# Minibinder design against a DUF2797 domain-containing protein from Bacteroidota

Target sequence: MEFTGQIRKMITQIGMPIQYYLNLSNDLIHMNHLIGKKLKIHHIGYQCVECGTDTPIFRMGFCKKCFFESPYASETILKPELSKAHLGIEERNLEVEKEIQLQPHIVYLAYTGDVKVGVTRATQVPTRWIDQGATFALPIARTENRYEAGMIEVELKKHLADKTNWRKMLQDERESEIDLLDFRNQIRHLFPEESRKFFMDEEEIHRLDYPYTASEKITAFTLEKQPNFEGKLSGIKGQYLSFEGGSVMNVRSHEGFVITLSIAL

Starting binder: EDEVPVIKNSMLEEIKEVLKKADEYSEEELREKLKEVLEKYGLKFKDLKIEEGFVVLSFYTNGFKITNVFDLDEVKKEN

Computed backbone of the complex, before any changes:
């Protein structure tokens, strides 16, 4: 049986284990039932998530033109401390920027093979943690806008990782022994004085349970280099599909790729 | 973001219970029983296909078309 569509970021539903839906735009394929099945993935073209043009994807599902024009691809998406909508200053589209930036944000600790600090919109908890492949997460501050959260993150990342190492995330076998609450208590003195009003006192560490078993040897592939891939699905973590033999594919980096998915016993 | 599909484990278990007895039903009867489960949970049935030991069930929720592929041999082995 075959399914054809434009890849988007996988949709996730919290659970034990987390449920995954491969997003082919008009179709969502429930992937958890496919663990243990042979998949064939054929790259057949592109569709920019903004303009729909069949042209190579540059970044984040955008063609090059749309990537440099869209407010959804601006630098403030990656660097919250550069946010300026709270000052009324337009970067690409002020109305969109206000909608994104002028809402509650969460500063969090996450374990993804290392303890890291991150920032996300409050409405994206826990989805953001799942997308990163975090095993443990703890919200540590709730701010009124993106800029305030970015200023906290900038200070904390001088002392913590701010990026997830995908290889370390996929190879990690630790199931307990990380006490993010102790970690939070050790770093609270690093908050800017004016940011301490944003502390969260939540003590429950969130555990995230992926349908995935760590592999000793992993090799990433892309559909640009391997447009006809075949493998037995072995697990899913973060936004990665894992196959027997150690091959892994980052679904998030394939947004805008048009594929045919074939499923066999 | 607020349009993420929500699928209950209880619905999936009811679907699996129907599929465990799939040999007792015609395809039309199986379709109706699966449609009844989906409607109980407020979901709109779309399609049912049976292909060499697979059951492919599609339905709509929150504007999404969701497709589930079940291996009948695995479902029958679950207790």
């Amino acid at each position: 049986m075959e399914f054809t569509g434009q890849i988007r970021k996988m949709i996730t539903q919290i659970g034990m284990p987390i449920q995954y839906y491969l997003n082919l735009s008009n179709d969502l394929i429930h992937m958890n039932h496919l663990i243990g099945k042979k998949l064939k993935i054929h790259h057949i073209g592109y569709q920019c998530v903004e303009c729909g043009t069949d042209t190579p994807i540059f970044r984040m599902g955008f063609c090059k033109k749309c990537f440099f024009e869209s407010p959804y691809a601006s630098e403030t998406i990656l660097k919250p401390e550069l946010s300026k909508a709270h000052l009324g200053i337009e970067e690409r589209n002020l109305e969109v920027e206000k909608e994104i930036q002028l809402q509650p944000h969460i500063v969090y600790l996450a374990y993804t093979g290392d303890v890291k600090v991150g920032v996300t919109r409050a409405t994206q908890v826990p989805t953001r943690w799942i997308d990163q492949g975090a095993t443990f997460a703890l919200p540590i501050a709730r701010t009124e806008n993106r800029y305030e959260a970015g200023m906290i993150e900038v200070e904390l990342k001088k002392h913590l990782a701010d990026k997830t190492n995908w290889r370390k995330m996929l190879q990690d076998e630790r199931e307990s022994e990380i006490d993010l609450l102790d970690f939070r208590n050790q770093i609270r003195h690093l908050f800017p004085e004016e940011s301490r009003k944003f502390f969260m006192d939540e003590e429950e560490i969130h555990r995230l349970d992926y349908p995935y078993t760590a592999s000793e040897k992993i090799t990433a592939f892309t559909l640009e280099k391997q447009p006809n891939f075949e493998g037995k699905l072995s697990g899913i973590k973060g936004q990665y599909l894992s196959f027997e033999g150690g091959s892994v594919m980052n679904v998030r980096s394939h947004e805008g790729f048009v594929i045919t998915l074939s499923i066999a016993l | 973001e607020d349009e993420v599909p929500v699928i209950k484990n209880s619905m999936l278990e009811e679907i699996k219970e129907v599929l465990k007895k799939a040999d007792e039903y015609s395809e039309e009867e199986l379709r109706e029983k699966l449609k009844e489960v989906l409607e109980k949970y407020g979901l709109k049935f779309k399609d049912l296909k049976i292909e060499e030991g697979f059951v492919v069930l599609s339905f709509y929720t929150n504007g999404f078309k969701i497709t589930n592929v079940f291996d009948l041999d695995e479902v029958k082995k679950e207790n």

All structures and effects reported here came from computational prediction rather than measurement.

## Step 1: P5K, I66M, N68L, V75I

The binder's Pro5, in the N-terminal loop, lay against target Ile11 and Leu28. On its third strand, Ile66 contacted target Tyr21 and Leu28, and Asn68 hydrogen-bonded to target His30. Val75, in the third helix, had no consistent partner.

Predicted affinity was compromised, and the starting design remained the reference. The variant could not be placed reliably on the target. A charge beside hydrophobic residues or the removal of a hydrogen-bonding group may have hurt, but the changes were not separated.

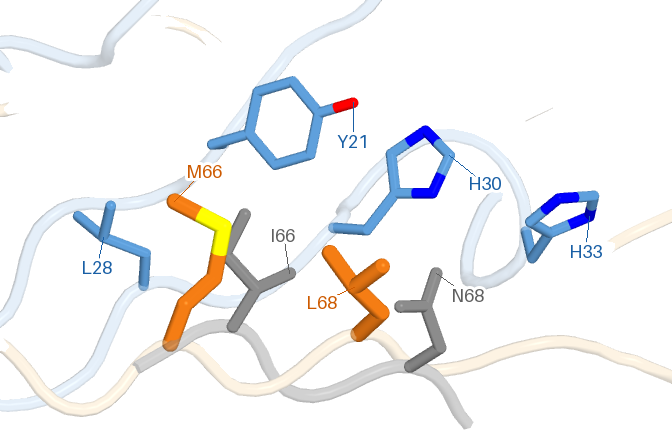
I66M and N68L near target Tyr21, Leu28, His30 and His33, with old side chains in gray, new ones in orange and target residues in blue. The close-ups each come from a single predicted structure, whose polar contacts are dashed; the description keeps to bonds found in a majority of the models.

## Step 2: E1K, D2E, F70I

The binder's Glu1 formed a salt bridge with target Arg121 and hydrogen bonds with Thr123 and Gln124, while neighboring Asp2 had no regular contact. Phe70, on the third strand, rested on target His33.

Binding was expected to increase greatly, and this variant became the reference. Lys1 kept none of the old contacts, Glu2 grazed target Gln124, and Ile70 still rested on His33. Binder Val69 gained a contact with target Ile263. Isoleucine favors strands and may have seated this one better, but the contacts did not explain so large a gain.

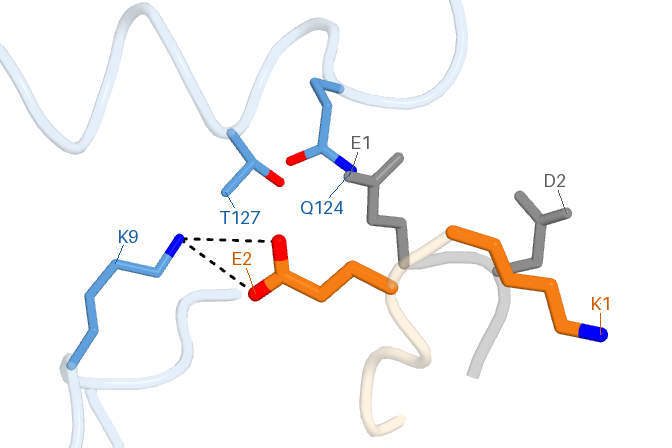
E1K and D2E near target Lys9, Gln124 and Thr127, with the old binder superimposed on the new pose.

## Step 3: N68E

This change replaced the amide of binder Asn68, which lay against target His30 and hydrogen-bonded to it, with a longer, acidic side chain.

All told, the variant was predicted to bind about the same, and the reference was kept. Glu68 hydrogen-bonded to both His30 and His33, while binder Ile70 lost its contact with His33. The gain and the loss may have cancelled.

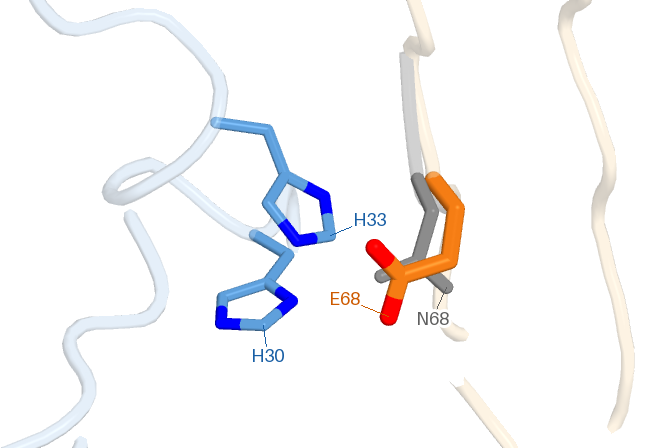
N68E beside target His30 and His33.

## Step 4: E2N, K65W, V69L

The binder's Glu2 only brushed target Gln124. On the third strand, Lys65 paired through its backbone with target Leu28, and Val69 sat against target Leu34 and Ile263.

Versus the reference, the variant was predicted to bind far worse and was dropped. No dependable pose emerged. Two of the changes enlarged side chains on the pairing strand, so crowding was a possible cause, though neither was tested alone.

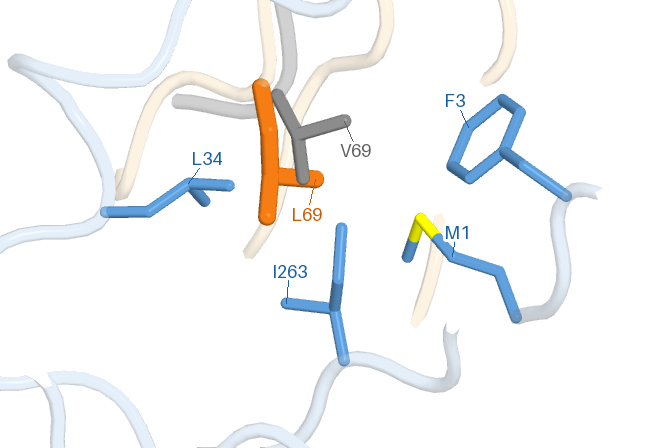
V69L near target Met1, Phe3, Leu34 and Ile263, with the variant superimposed on the earlier design's pose.

## Step 5: E2T, F54D, N68S

Phe54, on the binder's second strand, lay against target Lys37 and Leu265. Binder Glu2 was at the edge of target Gln124, and Asn68 bonded to target His30.

Owing to these changes, the modelled complex weakened greatly, and they were discarded. The binder adopted a different pose, in which Asp54 had no stable partner, Thr2 skimmed target Leu265 and Ser68 skimmed target Gln13. Replacing a hydrophobic ring with a charge and shortening residue 68 could each have undermined the earlier arrangement.

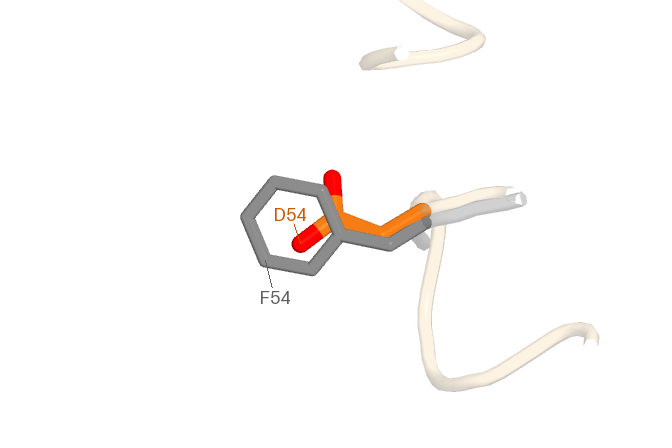
F54D, with the old binder superimposed on the new pose and no target residue close enough to draw.

## Step 6: K1R, P5F, F54L, N68Q

The binder's Lys1 had no lasting contact. Its Pro5 touched target Ile11 and Leu28, Phe54 touched target Lys37 and Leu265, and Asn68 bonded to target His30.

Predicted affinity was essentially unaltered, so the reference stood. Arg1 lightly touched target Arg121 and Gln124, Phe5 added target Tyr21, Leu54 lay on target Met1 and Leu265, and Gln68 kept the His30 bond. Binder Glu51 reached Met1, while Ile7 lost Tyr21 and Ile70 lost target His33. Each change preserved the broad chemical character of its position, which probably explained the tolerance.

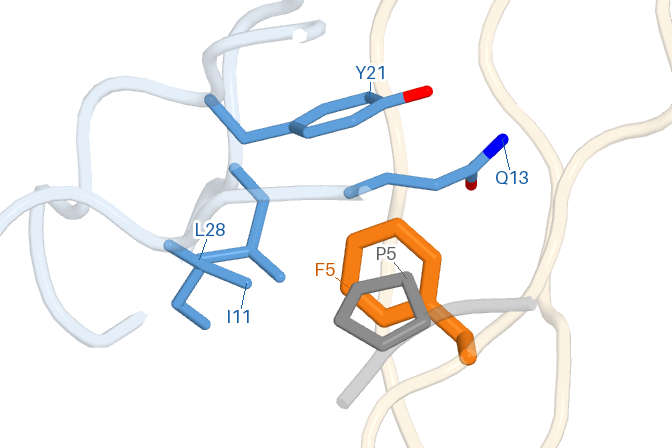
P5F among target Ile11, Gln13, Tyr21 and Leu28.

## Step 7: N68V

Binder Asn68, the hydrogen-bond partner of target His30, was exchanged for a branched, nonpolar residue.

Binding was expected to decrease sharply, and the change was rejected. Val68 made only glancing contact with His30 and His33. Its neighbors also lost contacts, Val69 with target Ile263 and Ile70 with His33. Since glutamate and glutamine had kept the bond and been tolerated, the position appeared to need a polar group able to reach His30.

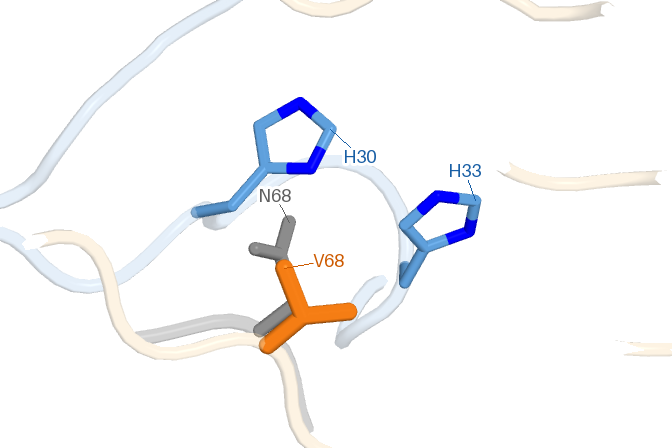
N68V beside target His30 and His33.

## Step 8: I70H

The binder's Ile70, on the third strand, rested against target His33. The change put a polar ring in its place.

All told, the variant was predicted to bind much more weakly and was not kept. Its placement on the target was uncertain, so new contacts could not be assigned. Phenylalanine and isoleucine had both supported a contact with His33, suggesting that polarity was a greater problem here than ring shape.

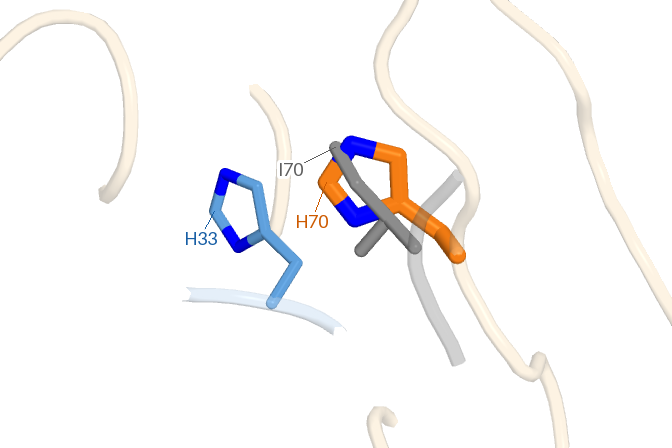
I70H beside target His33.

## Step 9: V4D

Val4, in the binder's N-terminal loop, had no consistent contact with the target.

Versus the reference, V4D was predicted to bind about equally well, and valine was retained. Asp4 found no partner either, so the side chain probably contributed little to the interface.

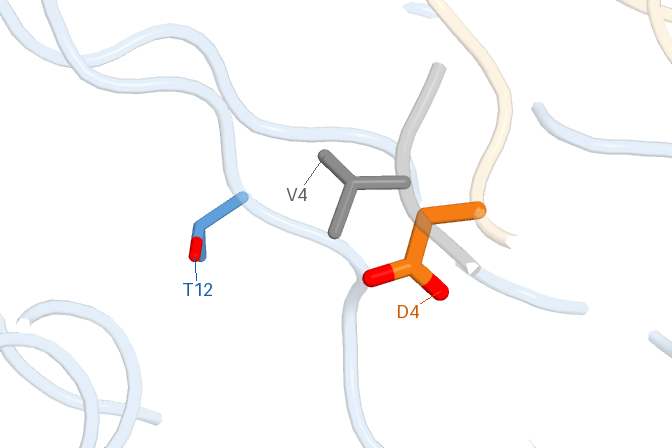
V4D near target Thr12.

## Step 10: V6D

Val6, in the same binder loop, made only marginal contact with target Gln13.

Owing to V6D, the modelled complex strengthened, and this variant became the reference. Asp6 had no persistent target contact, so direct interactions did not account for the gain. Aspartate may have suited an exposed position better or favored the loop's bound shape.

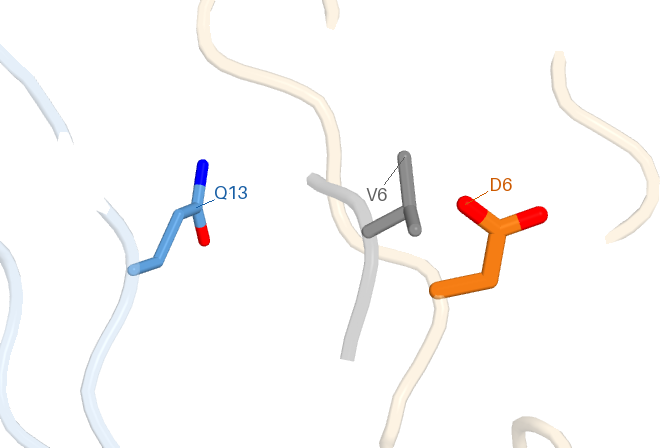
V6D near target Gln13.

## Step 11: F54M, I66N, T67V, D71E

Binder Phe54 touched target Lys37 and Leu265, and Ile66 touched target Tyr21 and Leu28. Binder Thr67 lay on target Phe3 and paired through its backbone with Leu28 and His30, while Asp71 formed a salt bridge with Lys37.

Predicted affinity was heavily compromised, and the reference was unchanged. Met54 lay on target Met1 and Leu265, Val67 kept the pairing and added target Ile29, and Glu71 kept the salt bridge. Binder Lys65 and Asn68 even gained polar contacts. However, Asn66 scarcely reached Tyr21 and Leu28, binder Ile7 lost its side-chain contact with target Gln13, and Asn9 lost hydrogen bonds to Gln13 and Ile14. Poorer hydrophobic packing at position 66 was a plausible cause, though it was not isolated.

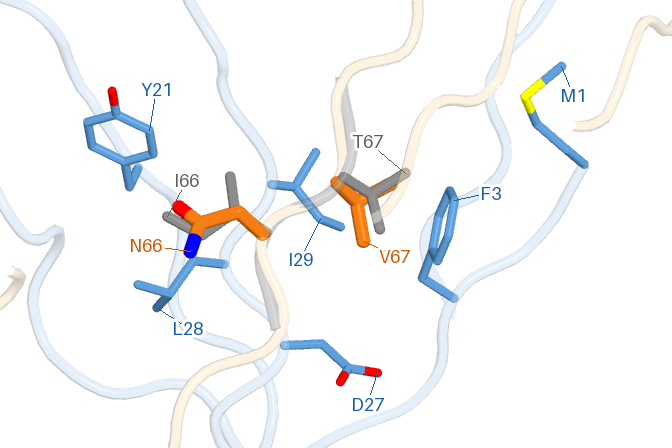
T67V and I66N among target Met1, Phe3, Tyr21, Asp27, Leu28 and Ile29.

## Step 12: E3I, P5V, L12Y, E74D

In the binder's loop, Glu3 had no regular partner and Pro5 lay on target Ile11 and Leu28. Leu12, in its first helix, touched target Gln19 and His30. Glu74, in its third helix, just reached target Lys37.

Binding was expected to increase, and the variant became the reference. Ile3 settled against target Ile11, Asn26 and Leu28, and Val5 against Ile11 and Tyr21. Tyr12 hydrogen-bonded to Tyr21 and His30, and Asp74 formed a salt bridge with Lys37. Binder Glu2 gained a salt bridge with target Arg121 and Phe54 added target Met1 and Ala264, although Ile7 and Asn9 lost the same contacts as in step 11. Wider hydrophobic coverage and the new polar bonds probably outweighed those losses, but no single change could be credited.

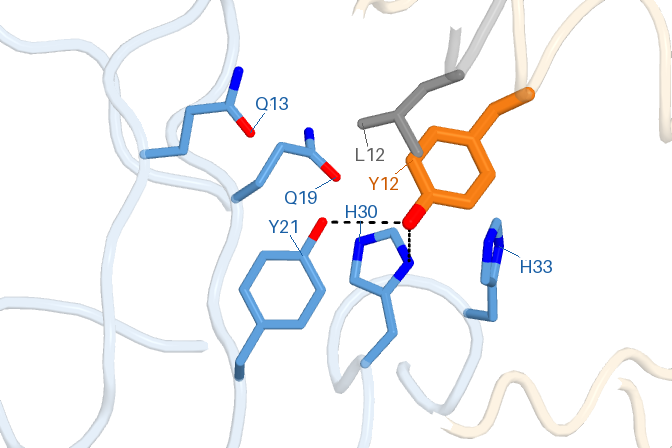
L12Y among target Gln13, Gln19, Tyr21, His30 and His33.

## Step 13: I3R, I7L, Y12N, E51K

Binder Ile3 covered target Ile11, Asn26 and Leu28, and Ile7 made a backbone hydrogen bond to target Gln13. Binder Tyr12 bonded to target Tyr21 and His30, while Glu51, on the first strand, grazed target Met1.

All told, the variant was predicted to bind far more weakly and was discarded. Arg3 left the hydrophobic patch and bonded to the backbone of target Ser25, and Asn12 made only faint contacts. Leu7 kept its backbone bond and touched Tyr21, and Lys51 had no steady partner. Binder Val5 and Phe54 also lost contacts. The likeliest costs were the uncovered patch and a residue 12 too short to make tyrosine's bonds.

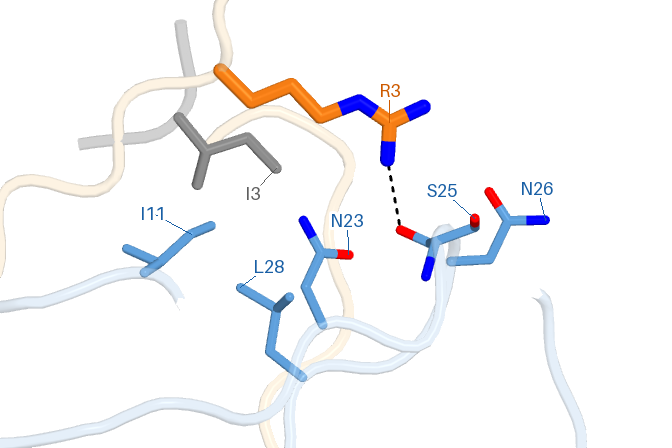
I3R near target Ile11, Asn23, Ser25, Asn26 and Leu28.

## Step 14: V5L, E51I, E52M, N68H

Binder Val5 lay on target Ile11 and Tyr21, while Glu51 and Glu52 brushed target Met1 and Leu265, respectively. Binder Asn68 bonded to target His30 and also touched His33.

Versus the reference, the variant was predicted to bind worse and was not adopted. Leu5 kept valine's partners, Ile51 lay on Leu265, and Met52 stayed peripheral. His68 touched His30 without a hydrogen bond. Binder Ile3 lost target Asn26 and Leu28, and Phe54 lost Met1, though Glu2 and Phe64 gained contacts. The missing His30 bond fitted the pattern of step 7, but the displaced Ile3 may also have mattered.

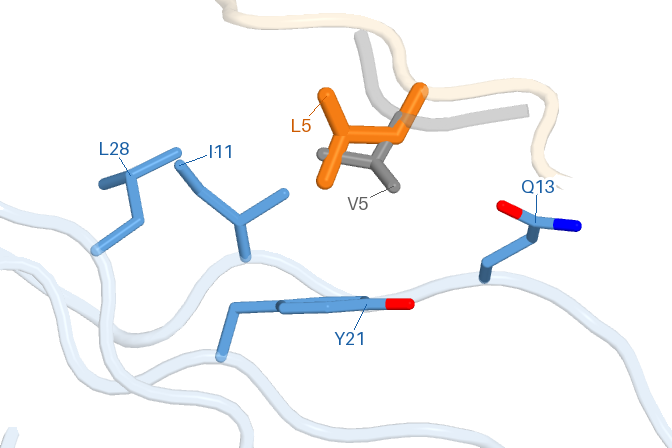
V5L among target Ile11, Gln13, Tyr21 and Leu28.

## Final design

The best design came from step 12 and carried E1K, D2E, E3I, P5V, V6D, L12Y, F70I and E74D. It was predicted to bind far better than the starting binder, with a confidently modelled interface.

Final binder: KEIVVDIKNSMYEEIKEVLKKADEYSEEELREKLKEVLEKYGLKFKDLKIEEGFVVLSFYTNGFKITNVIDLDDVKKEN

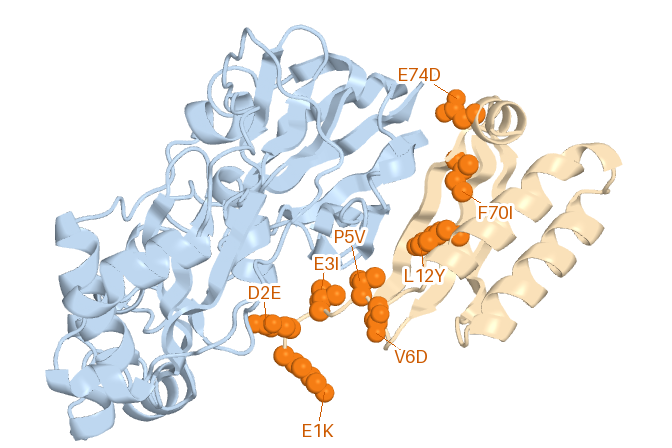
The final complex, with the target in pale blue, the binder in pale orange and side chains that differ from the start as orange spheres.

## What the predictions favored

The interface centered on the binder's third strand, where Lys65 and Thr67 paired through their backbones with target Leu28 and His30. The predictions favored hydrophobic residues on either side. Binder Ile3, Val5 and Ile66 covered target Ile11, Tyr21 and Leu28, while Phe54, Val56 and Val69 covered the surface around target Met1, Phe3, Leu34 and the C-terminus.

At target His30, the models favored hydrogen-bond partners: Asn, Gln or Glu at binder position 68, and Tyr at position 12 in the best design. Position 70 was best left nonpolar against target His33. Binder Asp71 and Asp74 complemented target Lys37, Glu2 met Arg121, and Lys65 met Asp27. Aspartate was tolerated at binder position 4 and preferred to valine at 6, neither being a firm contact.

The clearest things to avoid were valine at 68 and histidine at 70, each predicted to be very costly alone. Charged or polar residues at 3, 5, 54 and 66, a short side chain at 12, and bulkier residues at 65 and 69 also accompanied weaker predicted binding, but only in combination with other changes.